# Tuning an antibody Fv against a Tenacibaculum DUF2007 domain-containing protein

Target sequence: MGNFIKIYSGTSILSNRLASLLNDATINTIVKDNQESGRLAGFGTLGKSVDILINDTDLEEAKKIVEEFQKEVSE

Starting Fv, with each chain numbered sequentially: VH: EVKLDETGGGLVQPGRPMKLSCVASGFKFELRLMNWVRQSPEKGLEWVAQISPKISDYETYYSDSVKGRFTISRDDSKSSVYLQMNNLRAEDMGIYYCTSLHPKNDYWGQGTLVTVSA VL: DVVMTQTPLSLPVSLGDQASISCRSSQSLVDPFGDTELHWYLQKPGQSPKLLIYKVSNRASGVPDRFSGSGSGTDFTLKISRVEAEDLGVYFCSQSVDFPITFGGGTKLEIK

Predicted starting complex, target first:
């Protein structure tokens, strides 16, 4: 995808929660599940199998939401 | 006013390296995908490479024709994007544009000419 | 790679004429959101390319309404309703749905 960027990678639960927060802010998201690729490649990503992608034009608005989300989940 | 200034082009012999630079101003450079696109009479416009913003870990993508030979990089503190070109070939000849290709608005520099002469 | 095929290669016109340029893609350009990532660029003589139309039919900022884009699937058209001297140059279509980003071969709009 030539004009979308990955802004988060995490578990299915966390990534879908972030996608919901972004969508609530009217930011379209692509939820890319890499679980099959990770299994085939043998990667130890420690459960970071689901990527959230957005259009790069939404990054300014999305950055604040992603940073607040990451702070919340790290507690 | 948006401005992208490419430098570093010139005459180079096949097999030799060259590094292109592009300095940006007038937009939030650190938030944009940045690309190199080249133009030649034979092949027209060809996308060469892309580098993502910091939030995407500066992920890079390359056309197959340059993969392994070219490296795109950026320095957000200098609002700059670079293209290190190694093992240049005649088919790499053309005008190289620093660009931010975006579905609603785009930014292009004026280009820098790369001539590869045996 | 997605192949973008433009016709015609050269389009001679008189000022005030309507012009029509075709672009065909080797595969669908629909992204996961249902948007079609087909774009048009104009490169005026001595200048860099500049975005003209994005996502099939949306005019970029500052683009006059005499430019319109249409199409679906793999078949797309750019129309200029009344050609002016400032419209001369080379028109390129492009796709940004998949890597590598690819461009059509260009259509040169010129005065006959």
């Amino acid at each position: 995808m030539g004009n979308f960027i990955k802004i988060y990678s995490g578990t299915s639960i966390l990534s879908n929660r972030l996608a919901s927060l972004l969508n609530d802010a009217t930011i379209n998201t692509i939820v890319k599940d890499n679980q099959e690729s990770g299994r085939l490649a043998g990667f130890g990503t420690l459960g970071k199998s689901v990527d959230i992608l957005i259009n790069d034009t939404d990054l300014e608005e999305a950055k604040k939401i992603v940073e607040e989300f990451q702070k919340e989940v790290s507690e | 006013e948006v401005k992208l200034d490419e430098t570093g082009g010139g005459l180079v012999q096949p097999g030799r390296p060259m590094k292109l630079s592009c300095v940006a101003s007038g937009f939030k450079f650190e938030l944009r995908l940045m690309n190199w696109v080249r133009q030649s009479p034979e092949k027209g416009l060809e996308w060469v490479a892309q580098i993502s913003p910091k939030i995407s870990d500066y992920e890079t993508y390359y056309s197959d024709s340059v993969k392994g030979r070219f490296t795109i990089s950026r320095d957000d503190s200098k609002s700059s994007v670079y293209l290190q070109m190694n093992n240049l070939r005649a088919e790499d000849m053309g005008i190289y544009y620093c660009t931010s290709l975006h579905p609603k608005n785009d930014y292009w520099g004026q280009g820098t000419l790369v001539t590869v002469s045996a | 790679d997605v192949v973008m095929t433009q016709t015609p290669l050269s389009l001679p016109v008189s000022l005030g004429d309507q012009a029509s340029i075709s672009c065909r893609s080797s595969q669908s350009l629909v992204d996961p959101f249902g948007d079609t990532e087909l774009h048009w660029y104009l490169q005026k003589p001595g200048q860099s390319p500049k975005l003209l139309i994005y996502k099939v039919s949306n005019r970029a900022s500052g683009v006059p309404d005499r430019f319109s884009g249409s199409g679906s699937g793999t078949d797309f058209t750019l129309k200029i309703s009344r050609v002016e001297a400032e419209d001369l140059g080379v028109y390129f279509c492009s796709q940004s749905v998949d890597f590598p980003i690819t461009f059509g071969g260009g259509t040169k709009l010129e005065i006959k």

All structures and binding outcomes here are computed estimates, and none has been measured.

## Around the target's Glu60 and Asn3

The first design is heavy-chain p.Lys28His/light-chain p.Glu37Ser. Lys28, in CDR-H1, forms a salt bridge with target Glu60, and Glu37, in CDR-L1, hydrogen-bonds to target Asn3. Predicted association is disfavored relative to the starting Fv, and the model cannot place the binder reliably. Histidine is mostly uncharged and serine is short, so either polar link could plausibly fail.

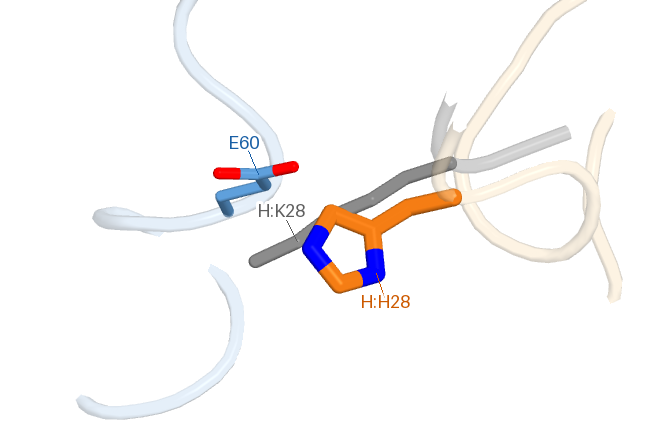
Heavy-chain p.Lys28His beside target Glu60, with the old side chain gray, the new one orange and target residues blue. Throughout, dashed lines are the polar contacts of just the one model drawn; a bond that most other predictions lack is treated as absent in the text.

Next, again on the starting Fv, comes heavy-chain p.Pro103Val/light-chain p.Ser96Asn. Pro103, in CDR-H3, rests on target Asn3, while Ser96, in CDR-L3, makes a backbone hydrogen bond with target Gly2. These edits should make binding tighter, and this becomes the working design. Val103 only grazes the target, but Asn96 hydrogen-bonds to target Asn3, and heavy-chain His102 gains a bond to target Asp56. The new polar pairings may outweigh the lost packing.

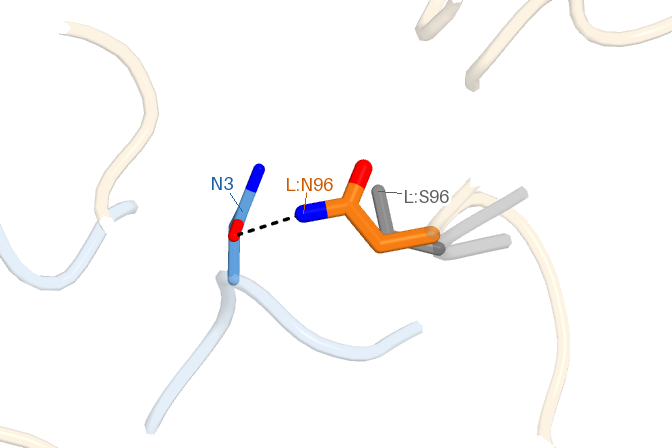
Light-chain p.Ser96Asn beside target Asn3.

Heavy-chain p.Asn105Gly/light-chain p.Glu37Asp changes a CDR-H3 residue with no lasting target contact and shortens the acid bonded to target Asn3. According to the model, binding increases, so both edits are kept. Gly105 also stays clear of the target, Asp37 only brushes Asn3, and the heavy-chain His102 bond disappears. Meanwhile heavy-chain Leu31 reaches target Lys63, and light-chain Pro32 reaches target Phe4. The loops may settle better, but the local contacts do not explain the gain.

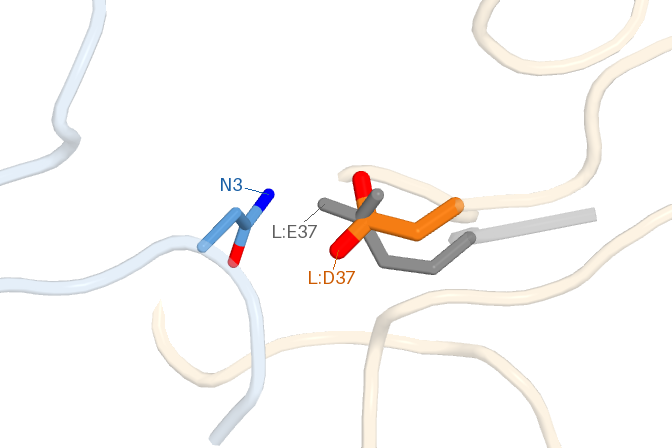
Light-chain p.Glu37Asp beside target Asn3.

## The target's first strand and the loops beside it

Heavy-chain p.Ile55Leu/p.Ser56Asp alters CDR-H2, where Ile55 lies against target Ile7 and Leu59, and Ser56 hydrogen-bonds to the backbone of target Lys6. Predicted binding strength seems far lower than for the working design, and no dependable pose emerges. Leucine branches differently from isoleucine, and aspartate cannot donate a hydrogen bond as serine can, so either could spoil the fit.

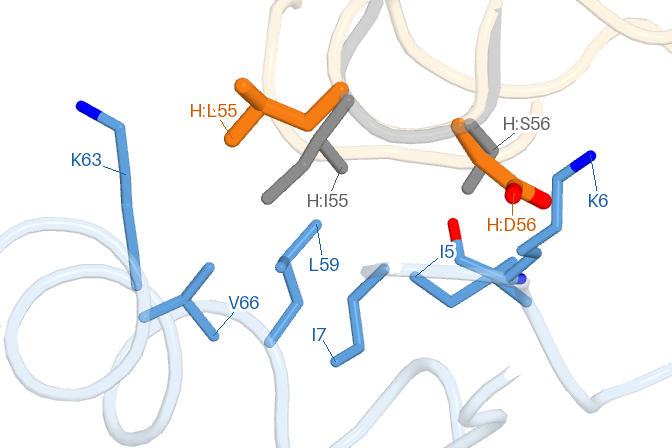
Heavy-chain p.Ile55Leu/p.Ser56Asp laid onto the earlier design's pose, near target Ile5, Lys6, Ile7 and Leu59.

Heavy-chain p.Leu33Met/p.Ile55Thr revisits Ile55 along with CDR-H1 Leu33, which sits against target Asn3, Ile5 and Asp56. Modelled association is strongly disfavored, again without a reliable placement. Threonine would bring a hydroxyl to a greasy patch, and flexible methionine may fill Leu33's space less well.

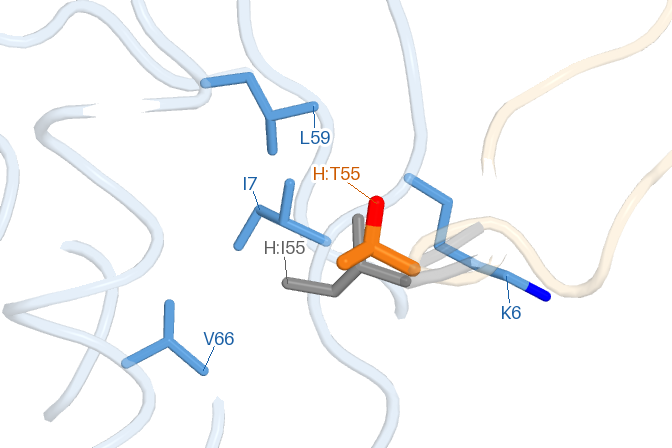
Heavy-chain p.Ile55Thr near target Lys6, Ile7, Leu59 and Val66.

Light-chain p.Asp31Asn/p.Asp37Asn neutralizes two CDR-L1 acids, the first resting on target Phe4 and the second skimming target Asn3. Binding should be about the same, and the working design stands. The new amides only graze target Phe4 and Gly2, respectively. Light-chain His39 and Leu51 pick up target Met1 as Phe99 releases it, and light-chain Pro32 and Asn96 each lose a contact. Neither charge appears essential here.

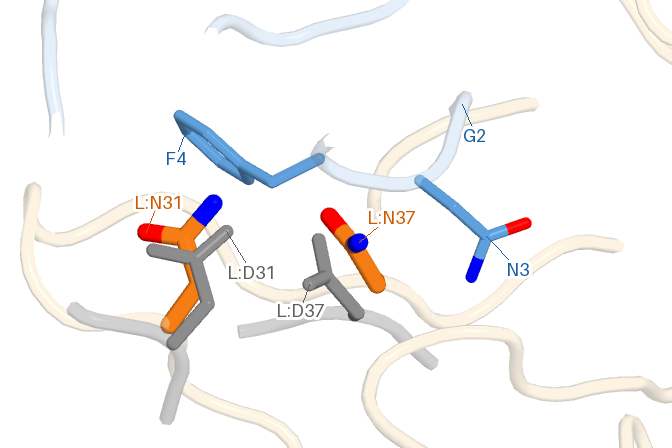
Light-chain p.Asp31Asn/p.Asp37Asn near target Gly2, Asn3 and Phe4.

Heavy-chain p.Ser56Asn/light-chain p.Pro32Gly replaces the serine bonded to the target's Lys6 backbone and the proline lying against target Met1, Phe4 and Ile30. The model has binding falling sharply and finds no trustworthy pose. Asparagine may be too bulky for the serine's place, while glycine removes a packing surface and probably loosens CDR-L1.

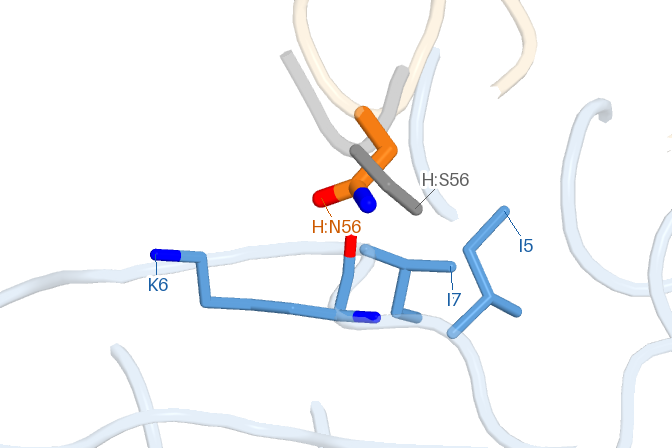
Heavy-chain p.Ser56Asn near target Ile5, Lys6 and Ile7.

## The target's N-terminus and neighboring surfaces

Light-chain p.Val97Tyr/p.Asp98Ile changes two CDR-L3 residues that make only glancing contact with target Met1 and Gly2. Predicted binding strength seems far higher, and this becomes the working design. Tyr97 lies against target Met1 and Phe4 and forms a backbone hydrogen bond with Gly2, while Ile98 has no persistent contact. Light-chain Asp37 and the Asn96 backbone both gain bonds to target Asn3. The loop apparently seats the N-terminus better, though the ring, the lost charge or both could be responsible.

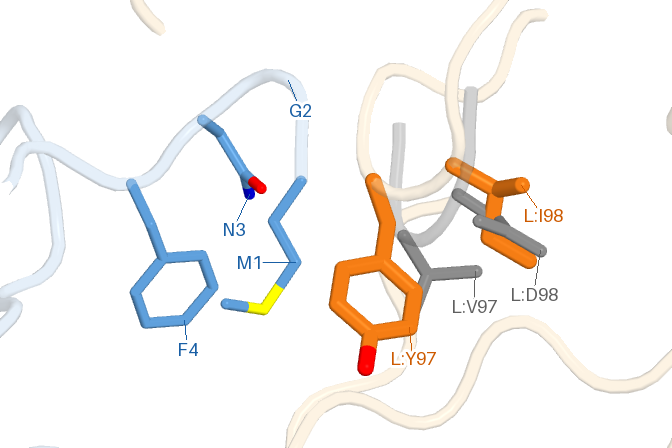
Light-chain p.Val97Tyr/p.Asp98Ile near target Met1, Gly2, Asn3 and Phe4.

Heavy-chain p.Gln50His/light-chain p.Tyr97Thr replaces that tyrosine together with CDR-H2 Gln50, which hydrogen-bonds to the target's Gly2 backbone. Computed association is disfavored relative to the working design. His50 makes no consistent contact, and Thr97 has backbone bonds to target Met1 and Gly2 but lacks the ring's packing. CDR-H3 gains bonds to target Asn3 and Thr57, yet heavy-chain Leu31 loses target Leu59, and Leu33 loses target Asn3 and Ile5. The new bonds seemingly cannot repay the lost glutamine bond and packing.

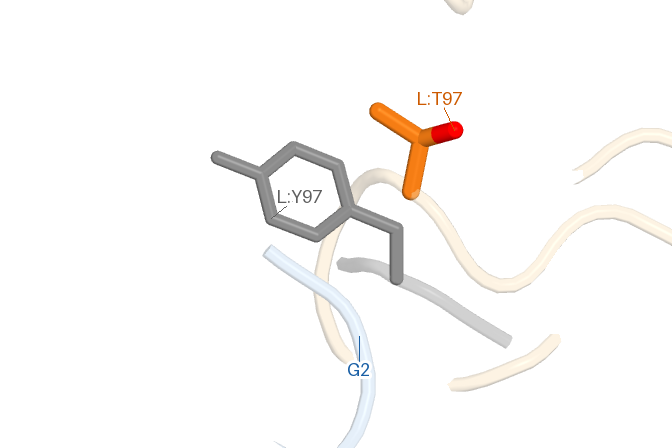
Light-chain p.Tyr97Thr beside target Gly2, with the old binder laid onto the new pose.

Heavy-chain p.Leu33Asn/p.Ile55Tyr returns to the leucine on target Asn3, Ile5 and Asp56 and the isoleucine now covering target Ile7, Leu59 and Val66. These edits should make binding much weaker. Asn33 trades its packing for a bond to the target's Gly2 backbone. Tyr55 keeps target Ile7 and Leu59 but exchanges Val66 for Lys63, which heavy-chain Leu31 loses. A snug aliphatic fit probably matters more here than an extra bond or a larger side chain.

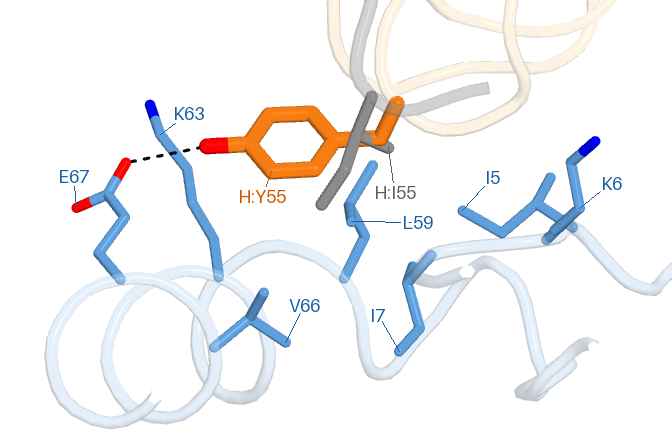
Heavy-chain p.Ile55Tyr near target Ile7, Leu59, Lys63 and Val66.

Light-chain p.Phe33Leu/p.Tyr97Val removes two rings, Phe33 from target Phe4, Asn28, Thr29 and Ile30, and Tyr97 from target Met1 and Phe4. According to the model, binding is essentially unaffected, and the working design is retained. Leu33 keeps all its predecessor's partners but Thr29, Val97 keeps the backbone bond to target Gly2, and light-chain Pro32 picks up target Met1. Neither ring looks indispensable, which cautions against crediting the earlier gain to tyrosine alone.

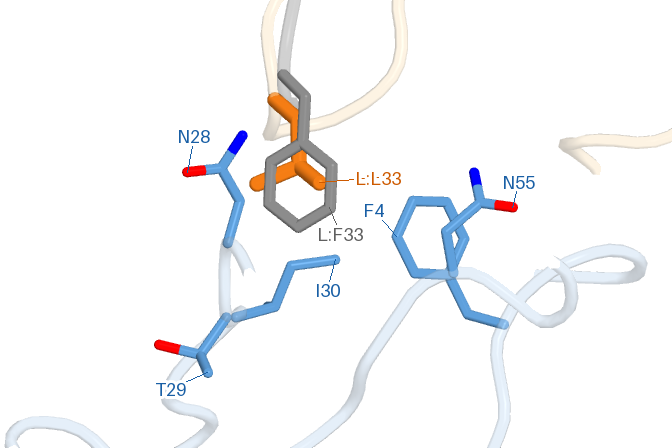
Light-chain p.Phe33Leu near target Phe4, Asn28, Thr29 and Ile30.

Heavy-chain p.Val103Ser/light-chain p.Pro32Phe changes a valine that now skims target Thr57 and a proline resting on target Ile30. Predicted binding strength seems far lower, and the binder shifts on the target. Ser103 hydrogen-bonds to and lies against target Met1, and Phe32 still meets Ile30. However, heavy-chain Gln50 loses target Gly2, His102 loses Asp56, and Lys104 loses Thr57. Either the bulky ring or the new hydroxyl may be drawing the complex out of register.

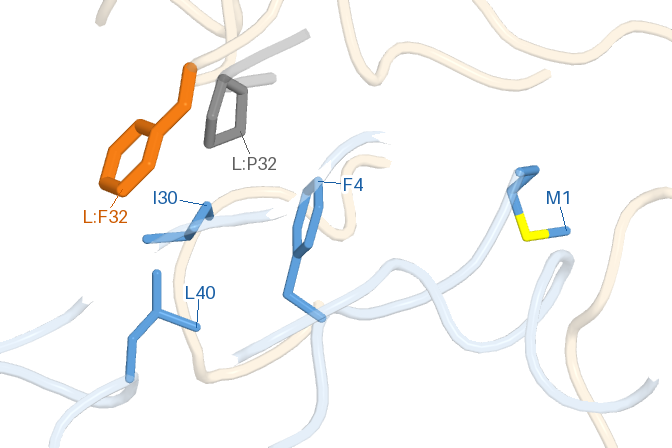
Light-chain p.Pro32Phe near target Met1, Phe4 and Ile30.

Heavy-chain p.Gln50Glu/light-chain p.Tyr97Val again alters two residues bonded to the target's Gly2 backbone. Modelled association is strongly disfavored, with no reliable pose. Since valine at light-chain 97 is tolerated alongside p.Phe33Leu, suspicion falls on Glu50. It cannot donate a hydrogen bond as glutamine does, and it may bury an unpaired charge.

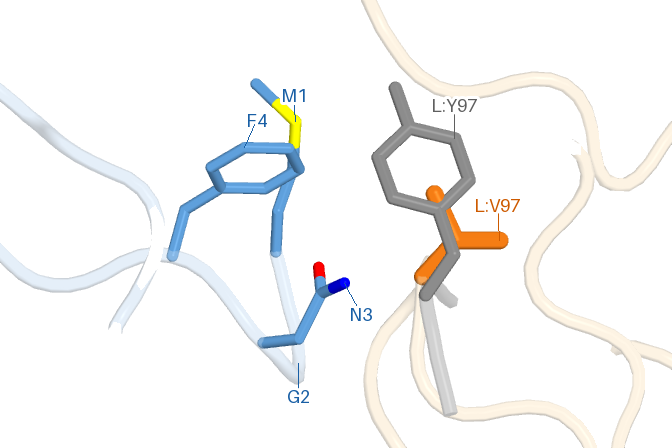
Light-chain p.Tyr97Val near target Met1, Gly2, Asn3 and Phe4.

## The target's helical face and hydrophobic patches

Heavy-chain p.Val103Asp/light-chain p.Phe33Met replaces the valine grazing target Thr57 and the ring spanning target Phe4 and Asn28 to Ile30. Binding should be much weaker. Both new side chains keep the old partners, and heavy-chain Leu33 gains a backbone bond to target Asp56. But heavy-chain Leu31, heavy-chain Lys104 and light-chain Tyr97 lose target Lys63, Thr57 and Phe4, respectively. An acid near target Asp56 is a plausible liability, though methionine's share is unresolved.

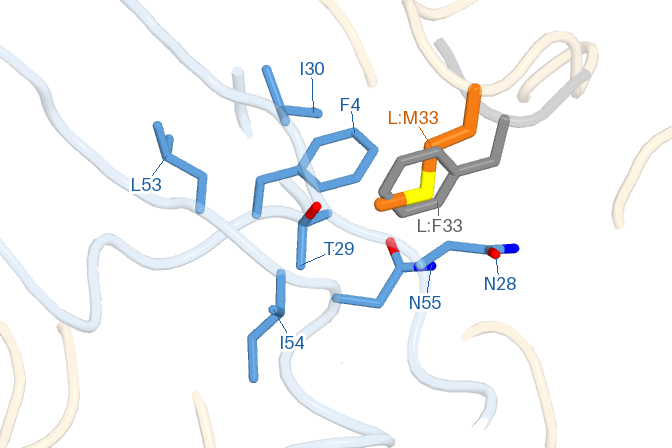
Light-chain p.Phe33Met near target Phe4, Asn28, Thr29 and Ile30.

Heavy-chain p.Ile55Val/light-chain p.Phe99Met trims the isoleucine on target Ile7, Leu59 and Val66 and replaces the CDR-L3 ring on target Met1 and Gly2. The model has binding decreasing sharply. Val55 falls short of Val66, and Met99 keeps only Gly2. Heavy-chain Leu33 and Pro53 also lose target Asn3 and Ile5, respectively, and light-chain Asn96 loses its Gly2 bond. Both patches are probably left underfilled.

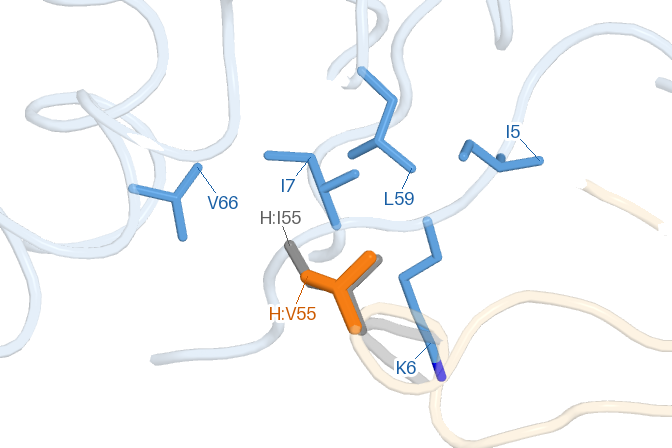
Heavy-chain p.Ile55Val near target Ile7, Leu59 and Val66.

## What the target wants

The best design carries heavy-chain p.Pro103Val/p.Asn105Gly and light-chain p.Glu37Asp/p.Ser96Asn/p.Val97Tyr/p.Asp98Ile. It is predicted to bind far better than the starting Fv, with a confidently modelled interface.

Final sequence: VH: EVKLDETGGGLVQPGRPMKLSCVASGFKFELRLMNWVRQSPEKGLEWVAQISPKISDYETYYSDSVKGRFTISRDDSKSSVYLQMNNLRAEDMGIYYCTSLHVKGDYWGQGTLVTVSA VL: DVVMTQTPLSLPVSLGDQASISCRSSQSLVDPFGDTDLHWYLQKPGQSPKLLIYKVSNRASGVPDRFSGSGSGTDFTLKISRVEAEDLGVYFCSQNYIFPITFGGGTKLEIK

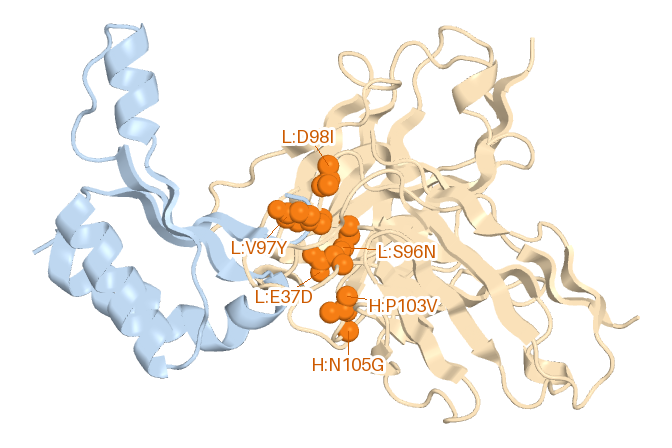
The final complex, with the target pale blue, the binder pale orange and side chains that differ from the start as orange spheres.

Because every design pairs two edits, preferences at single positions remain inferences. The predictions favor aliphatic heavy-chain Leu33 and Ile55 over the patch formed by target Ile5, Ile7, Leu59 and Val66, with heavy-chain Leu31 and Pro53 alongside. Every design that changes Leu33 or Ile55 fares far worse, even with similar side chains.

At the target's N-terminus, they favor hydrogen bonds to Gly2 and Asn3 from heavy-chain Gln50 and light-chain Asp37, Asn96 and the backbone at 97. Light-chain Pro32, Phe33, Tyr97 and Phe99 supply the surrounding nonpolar cover, with some latitude at 33 and 97, and isoleucine at 98 accompanies the largest gain.

Toward the edges, they favor small heavy-chain Ser56 against the target's Lys6 backbone, and salt bridges from heavy-chain Lys28 to target Glu60 and heavy-chain Glu59 to target Lys6, the latter never varied. They argue against acids at heavy-chain 50, 56 and 103, against replacing light-chain Pro32, and against trading established packing for extra hydrogen bonds.